Q: What surface does the binder cover?

A: A mostly helical patch on the CRISPR-associated endonuclease Cas2 from Ruminobacter, where acidic side chains lie beside an exposed phenylalanine. The binder is a nanobody. All structures and effects on binding here are computed, not measured.

Q: These are the sequences, each numbered sequentially rather than by an antibody scheme.

Target: MIGGVMMSDNNPKYVICYDVSDDKRRRSLVRCLNFYGDRVQGSVFEAFLDPDLLDEMQFKISKIIDDRTDSVFIYPLNGVTEALVKRMGANNYDVPERSSFFIM

Starting nanobody: QVQLVESGGGLVQAGGSLRLSCAASGFTFSITIMAWYRQAPGKEREWVAAIFPRTGSTKYADSVKGRFTISRDNAKNTVYLQMNSLKPEDTAVYYCYVLSIGTYWGQGTQVTVSA

Binder Lys59 in CDR2 packs on target Phe59, and binder Leu99 in CDR3 on target Phe59 and Ser62. Would Lys59Arg with Leu99Phe hurt binding?

A: No, they are predicted to help, and this mutant becomes the running best. Arg59 keeps its packing and adds a salt bridge to target Glu56, while Phe99 also reaches target Gln58. Binder Thr103 gains contact with target Asp67, though binder Ser100 loses its hydrogen bond to Gln58. Charge pairing and broader packing may both contribute.

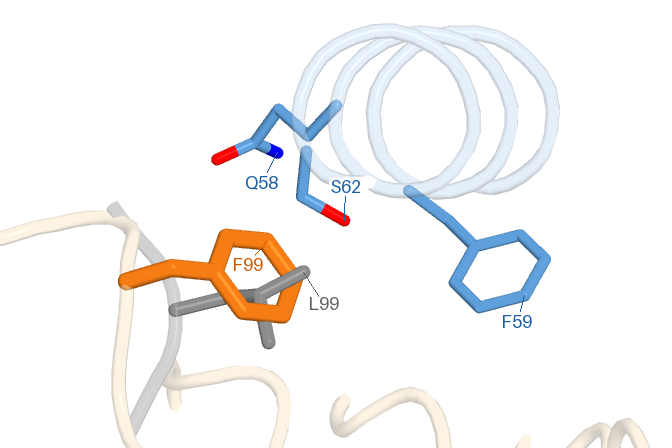
Leu99Phe beside target Gln58, Phe59 and Ser62, with the old side chain gray, the new one orange and target residues blue. These views use one predicted model apiece and draw its polar contacts as dashes; the text follows the consensus of the predictions, so the two can differ.

Q: Binder Ile33 in CDR1 packs on target Asp55 and Gln58, and binder Tyr97 in CDR3 hydrogen-bonds to target Asp67. After Ile33Lys, Tyr97Glu and Phe99Gln, does binding go down?

A: Yes, predicted binding falls sharply, and no reliable pose emerges. Polar groups replace hydrophobic packing, and Glu97 might repel Asp67.

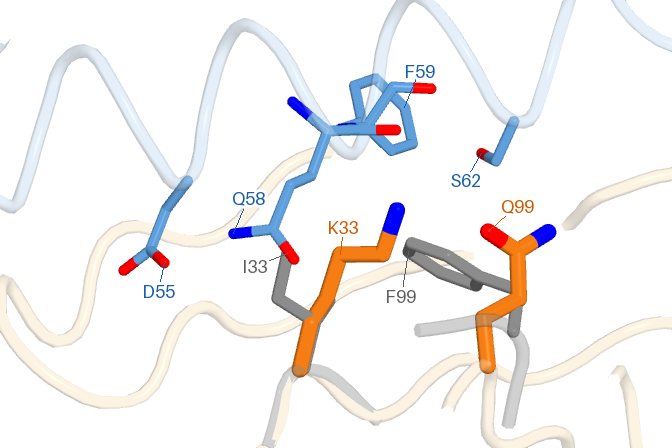
Phe99Gln and Ile33Lys, overlaid on the earlier pose, near target Asp55, Gln58, Phe59 and Ser62.

Q: At those same positions, which direction does binding move with Ile33Val, Tyr97Asn and Phe99Tyr?

A: Far downward in the prediction, with the placement uncertain. Valine and asparagine are shorter, so they may fall short of their partners.

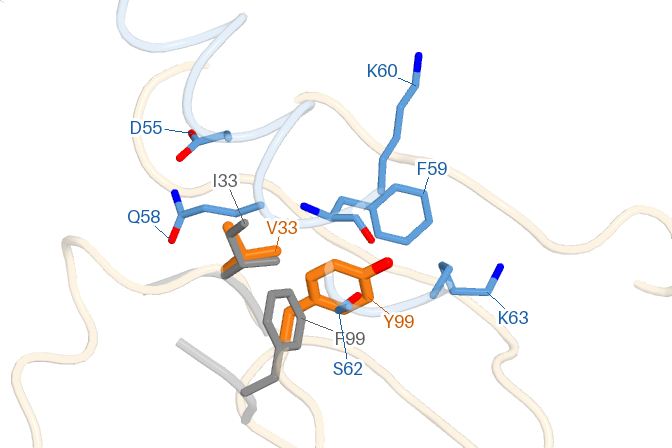
Phe99Tyr and Ile33Val, overlaid on the earlier pose, near target Asp55, Gln58, Phe59 and Ser62.

Q: In CDR2, binder Pro53 rests on target Asp55 and binder Arg54 on target Pro51, while CDR3's Thr103 touches target Asp67. Would Pro53Gly, Arg54Thr and Thr103Lys count as affinity-maturing?

A: No, they severely erode predicted affinity and leave no convincing pose. Glycine may loosen the loop, and threonine removes a positive charge beside acidic target residues.

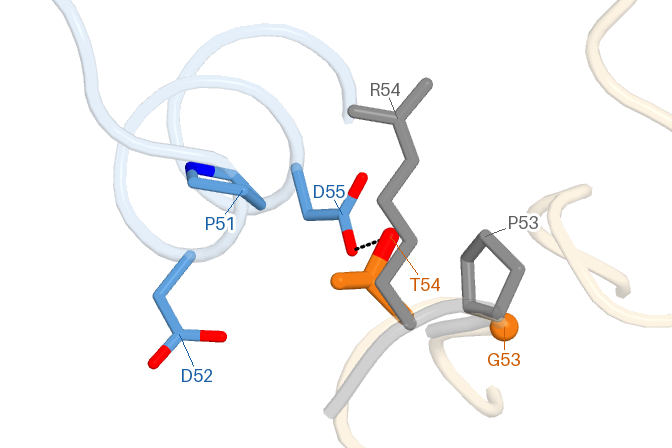
Arg54Thr and Pro53Gly near target Pro51, Asp52 and Asp55.

Q: Binder Ile33 lies against target Asp55 and Gln58, and CDR2's Ser57 hydrogen-bonds to target Asp52. Would Ile33Tyr with Ser57Thr weaken the hold?

A: Yes, it is predicted to suffer badly, and the binder finds no dependable position. Both replacements are bulkier, so crowding is plausible.

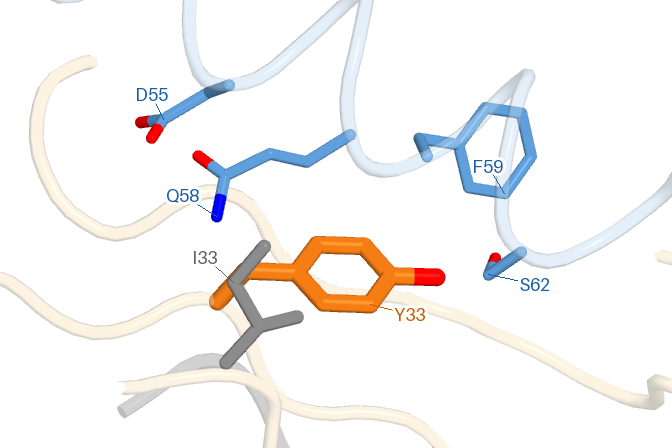
Ile33Tyr near target Asp55, Gln58, Phe59 and Ser62.

Q: Binder Phe52 in CDR2 packs on target Asp55, Glu56 and Phe59, with binder Pro53 also on Asp55. Does binding drop after Phe52Met and Pro53Leu?

A: Yes, the computed drop is large, with no trustworthy pose. Methionine is hydrophobic but lacks the flat ring that may suit this helix face.

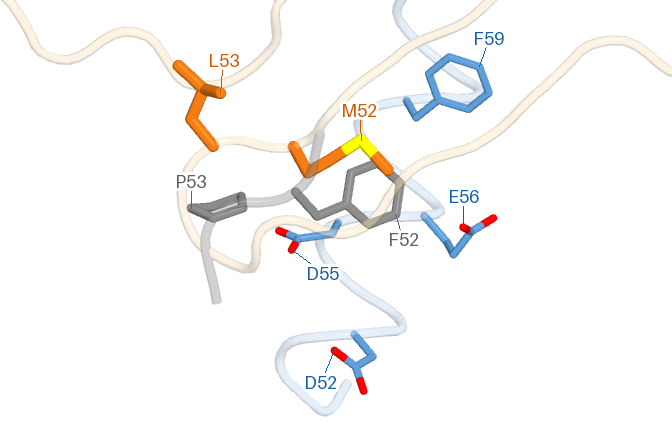
Phe52Met and Pro53Leu near target Asp52, Asp55, Glu56 and Phe59.

Q: Binder Phe52 and Arg59 both touch target Glu56 and Phe59. Which way does binding move with Phe52Asn and Arg59Ile?

A: Steeply downward in the prediction, and the pose is unresolved. Isoleucine cannot form the salt bridge and asparagine offers little packing surface; either could matter.

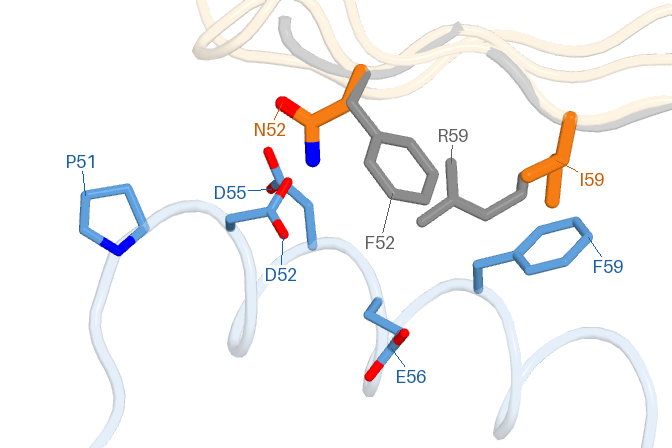
Phe52Asn and Arg59Ile, overlaid on the earlier pose, near target Asp55, Glu56 and Phe59.

Q: Binder Ile33, Phe52 and Phe99 together cover the target helix from Asp55 to Ser62. Would Ile33Leu, Phe52Trp and Phe99Tyr mature affinity?

A: No, expected affinity is far lower, with no secure placement. Each substitution is chemically conservative, which suggests that shape matters here.

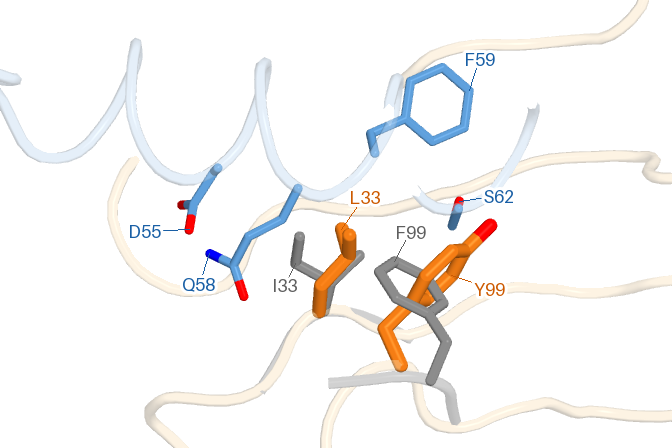
Phe99Tyr and Ile33Leu, overlaid on the earlier pose, near target Asp55, Gln58, Phe59 and Ser62.

Q: With binder Ile33 on target Asp55 and Gln58, and binder Tyr97 bonded to target Asp67, would Ile33Phe and Tyr97Asp hurt?

A: Yes, they are predicted to hurt greatly, leaving the pose in doubt. Asp97 would bring negative charge toward Asp67, and the ring at 33 may not fit.

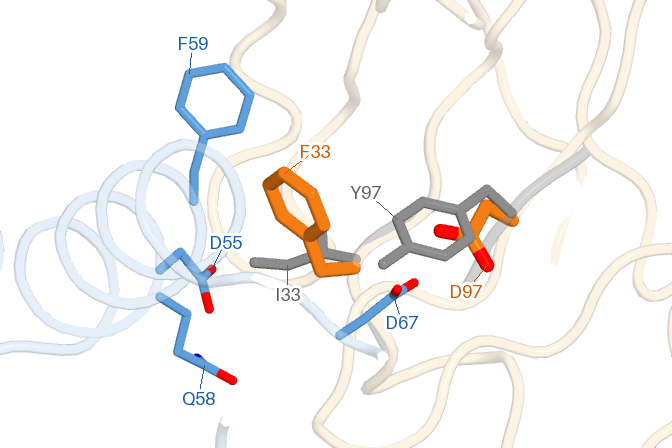
Ile33Phe and Tyr97Asp, overlaid on the earlier pose, near target Asp55, Gln58, Phe59 and Asp67.

Q: Binder Tyr97 and Thr103 both contact target Asp67. Does binding decline after Tyr97Phe and Thr103Met, together with Ile33Thr beside target Asp55 and Gln58?

A: Yes, modelled binding declines steeply, without a credible pose. Two hydroxyls near Asp67 disappear, although the more polar residue at 33 could also be responsible.

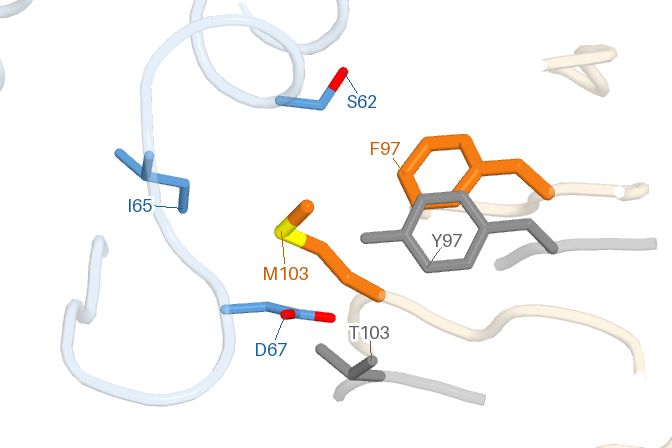
Thr103Met and Tyr97Phe near target Ser62, Ile65 and Asp67.

Q: Binder Phe52 lies on the target helix, and binder Ser57 bonds to target Asp52. Where does binding go with Phe52Ile and Ser57Phe?

A: Far downward in the prediction, with no settled pose. Losing the ring at 52, the hydrogen bond at 57, or both might explain it.

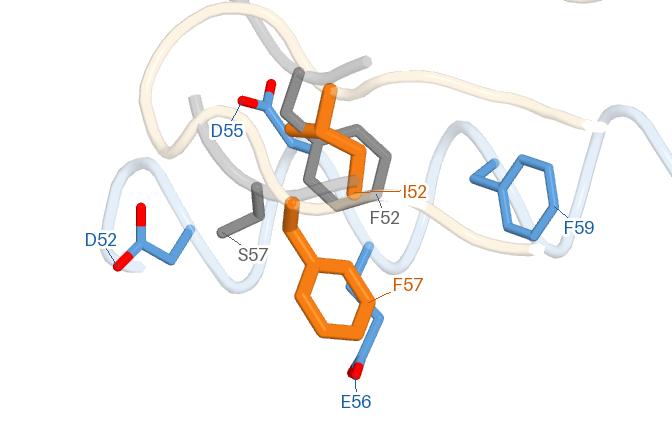
Phe52Ile and Ser57Phe near target Asp52, Asp55, Glu56 and Phe59.

Q: In CDR2, binder Ala50 packs on target Phe59 and binder Pro53 on target Asp55. Would Ala50Thr with Pro53Ile be affinity-maturing?

A: Yes, predicted affinity improves, making this the running best. Thr50 stays on Phe59, perhaps filling the space better, while Ile53 makes no lasting contact. Binder Tyr37 and Arg54 gain hydrogen bonds to the target backbone at Ser62 and Pro51, respectively. Binder Ile33 trades target Asp55 for Phe59, binder Phe52 leaves target Glu56, and binder Thr55 stops packing on target Asp52. The gain may come from this resettling, and neither substitution can take sole credit.

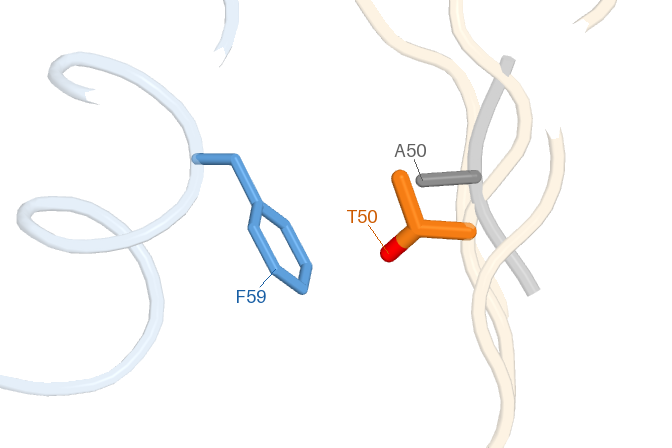
Ala50Thr beside target Phe59.

Q: Binder Tyr97 now packs on target Ser62, and binder Phe99 on target Gln58. Would Tyr97Ile and Phe99Leu hurt?

A: Yes, they are predicted to hurt. Ile97 has no consistent contact, and Leu99 shifts to Ser62. Hydrogen bonds from binder Tyr37 to the Ser62 backbone and from binder Thr103 to target Asp67 vanish. The tyrosine may help support this edge of the interface.

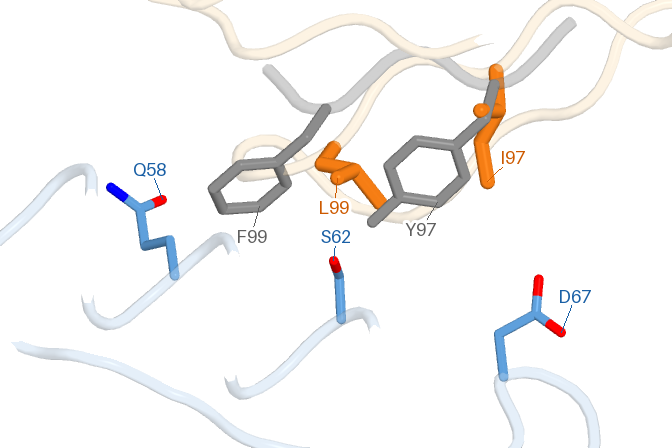
Phe99Leu and Tyr97Ile near target Gln58, Ser62 and Asp67.

Q: Binder Arg54 packs on target Pro51, bonds to its backbone, and forms salt bridges with target Asp52 and Asp55. Binder Thr55 only grazes Asp52. Does binding fall after Arg54Ser and Thr55Ala?

A: Yes, it is predicted to fall a long way, and no reliable pose remains. Losing arginine's reach and charge is the likelier cause, given how little Thr55 touches.

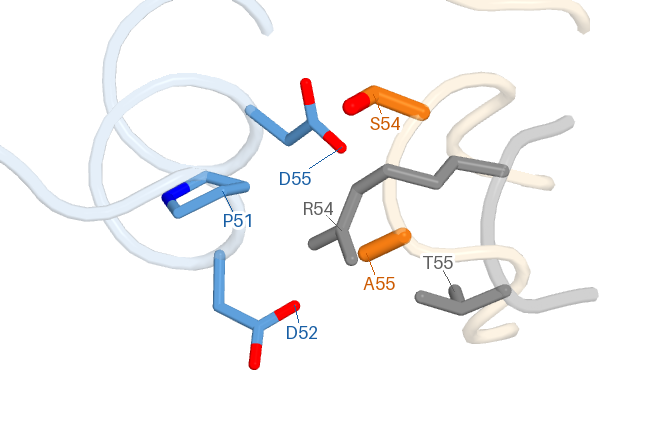
Arg54Ser and Thr55Ala near target Pro51, Asp52 and Asp55.

Q: In CDR3, binder Phe99 packs on target Gln58, while binder Ser100 and Gly102 have no regular partner. Which direction does binding move with Phe99Ile, Ser100Tyr and Gly102Arg?

A: Upward in the prediction, so this becomes the running best. Ile99 keeps the Gln58 contact, Tyr100 and Arg102 make no stable contacts, and binder Tyr37 loses its bond to target Ser62. The contacts do not explain the gain.

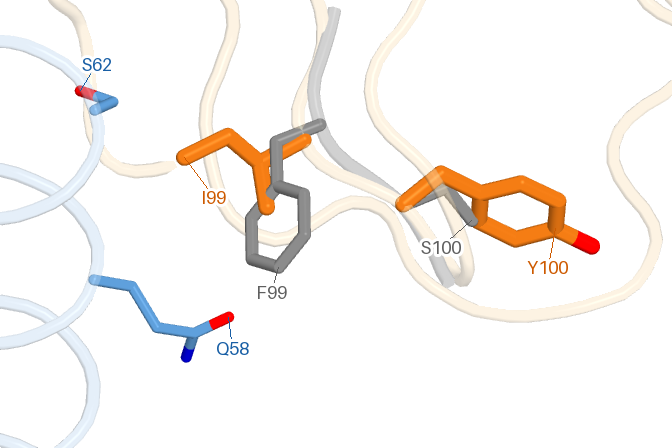
Phe99Ile and Ser100Tyr near target Gln58 and Ser62.

Q: Binder Phe52 packs on target Asp55 and Phe59, and binder Tyr97 on target Ser62. Would Phe52Leu with Tyr97Arg mature affinity?

A: No, computed affinity erodes heavily, and the placement is unreliable. Two aromatic rings go at once, plausibly weakening the packing at both spots.

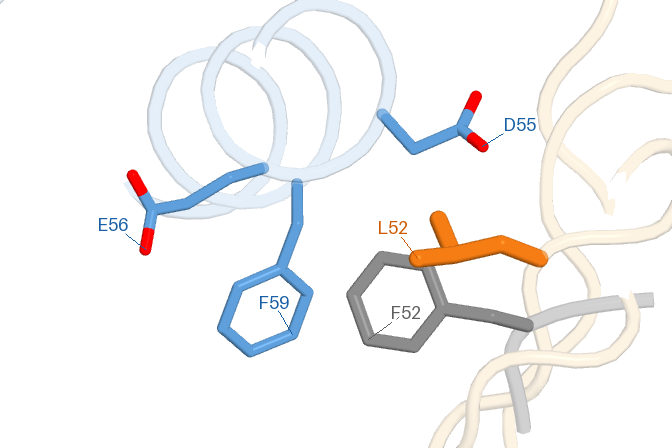
Phe52Leu near target Asp55, Glu56 and Phe59.

Q: Starting from those same contacts, would Phe52Tyr and Tyr97Thr hurt?

A: Yes, the predicted harm is large, with no convincing pose. The added hydroxyl at 52 may lack room, or threonine may be too short at 97.

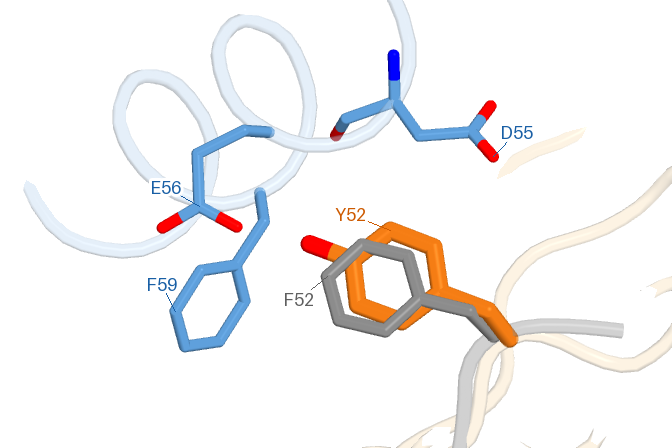
Phe52Tyr, overlaid on the earlier pose, near target Asp55, Glu56 and Phe59.

Q: Which design is best overall?

A: The one carrying Ala50Thr, Pro53Ile, Lys59Arg, Leu99Ile, Ser100Tyr and Gly102Arg. It is predicted to bind far better than the start, with a confidently modelled interface.

Final nanobody: QVQLVESGGGLVQAGGSLRLSCAASGFTFSITIMAWYRQAPGKEREWVATIFIRTGSTRYADSVKGRFTISRDNAKNTVYLQMNSLKPEDTAVYYCYVIYIRTYWGQGTQVTVSA

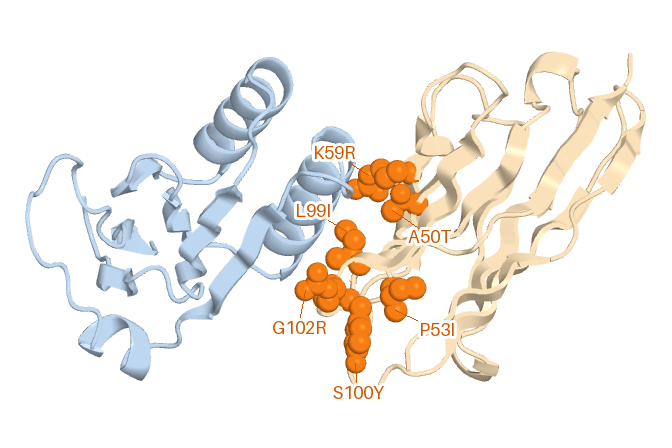
The whole final complex, with the target pale blue, the binder pale orange and side chains that differ from the start as orange spheres.

Q: What does this target want from a binder?

A: The predictions favor close packing around target Phe59, supplied by binder Thr50, Phe52, Arg59 and framework Trp47, which also touches target Lys63. They favor long, positive side chains facing the acidic residues: binder Arg54 against target Asp52 and Asp55, and binder Arg59 against target Glu56. Further along, binder Tyr97 packs on target Ser62, and a hydrophobic residue at 99 meets target Gln58. Binder Thr103 and framework Trp105 donate hydrogen bonds to target Asp67.

The predictions argue against removing those arginines, putting acids near Asp67, or replacing binder Ile33, Phe52 or Tyr97, even conservatively, although Ile33 is not among the final contacts. Every mutant combines substitutions, so these preferences are inferences rather than isolated effects.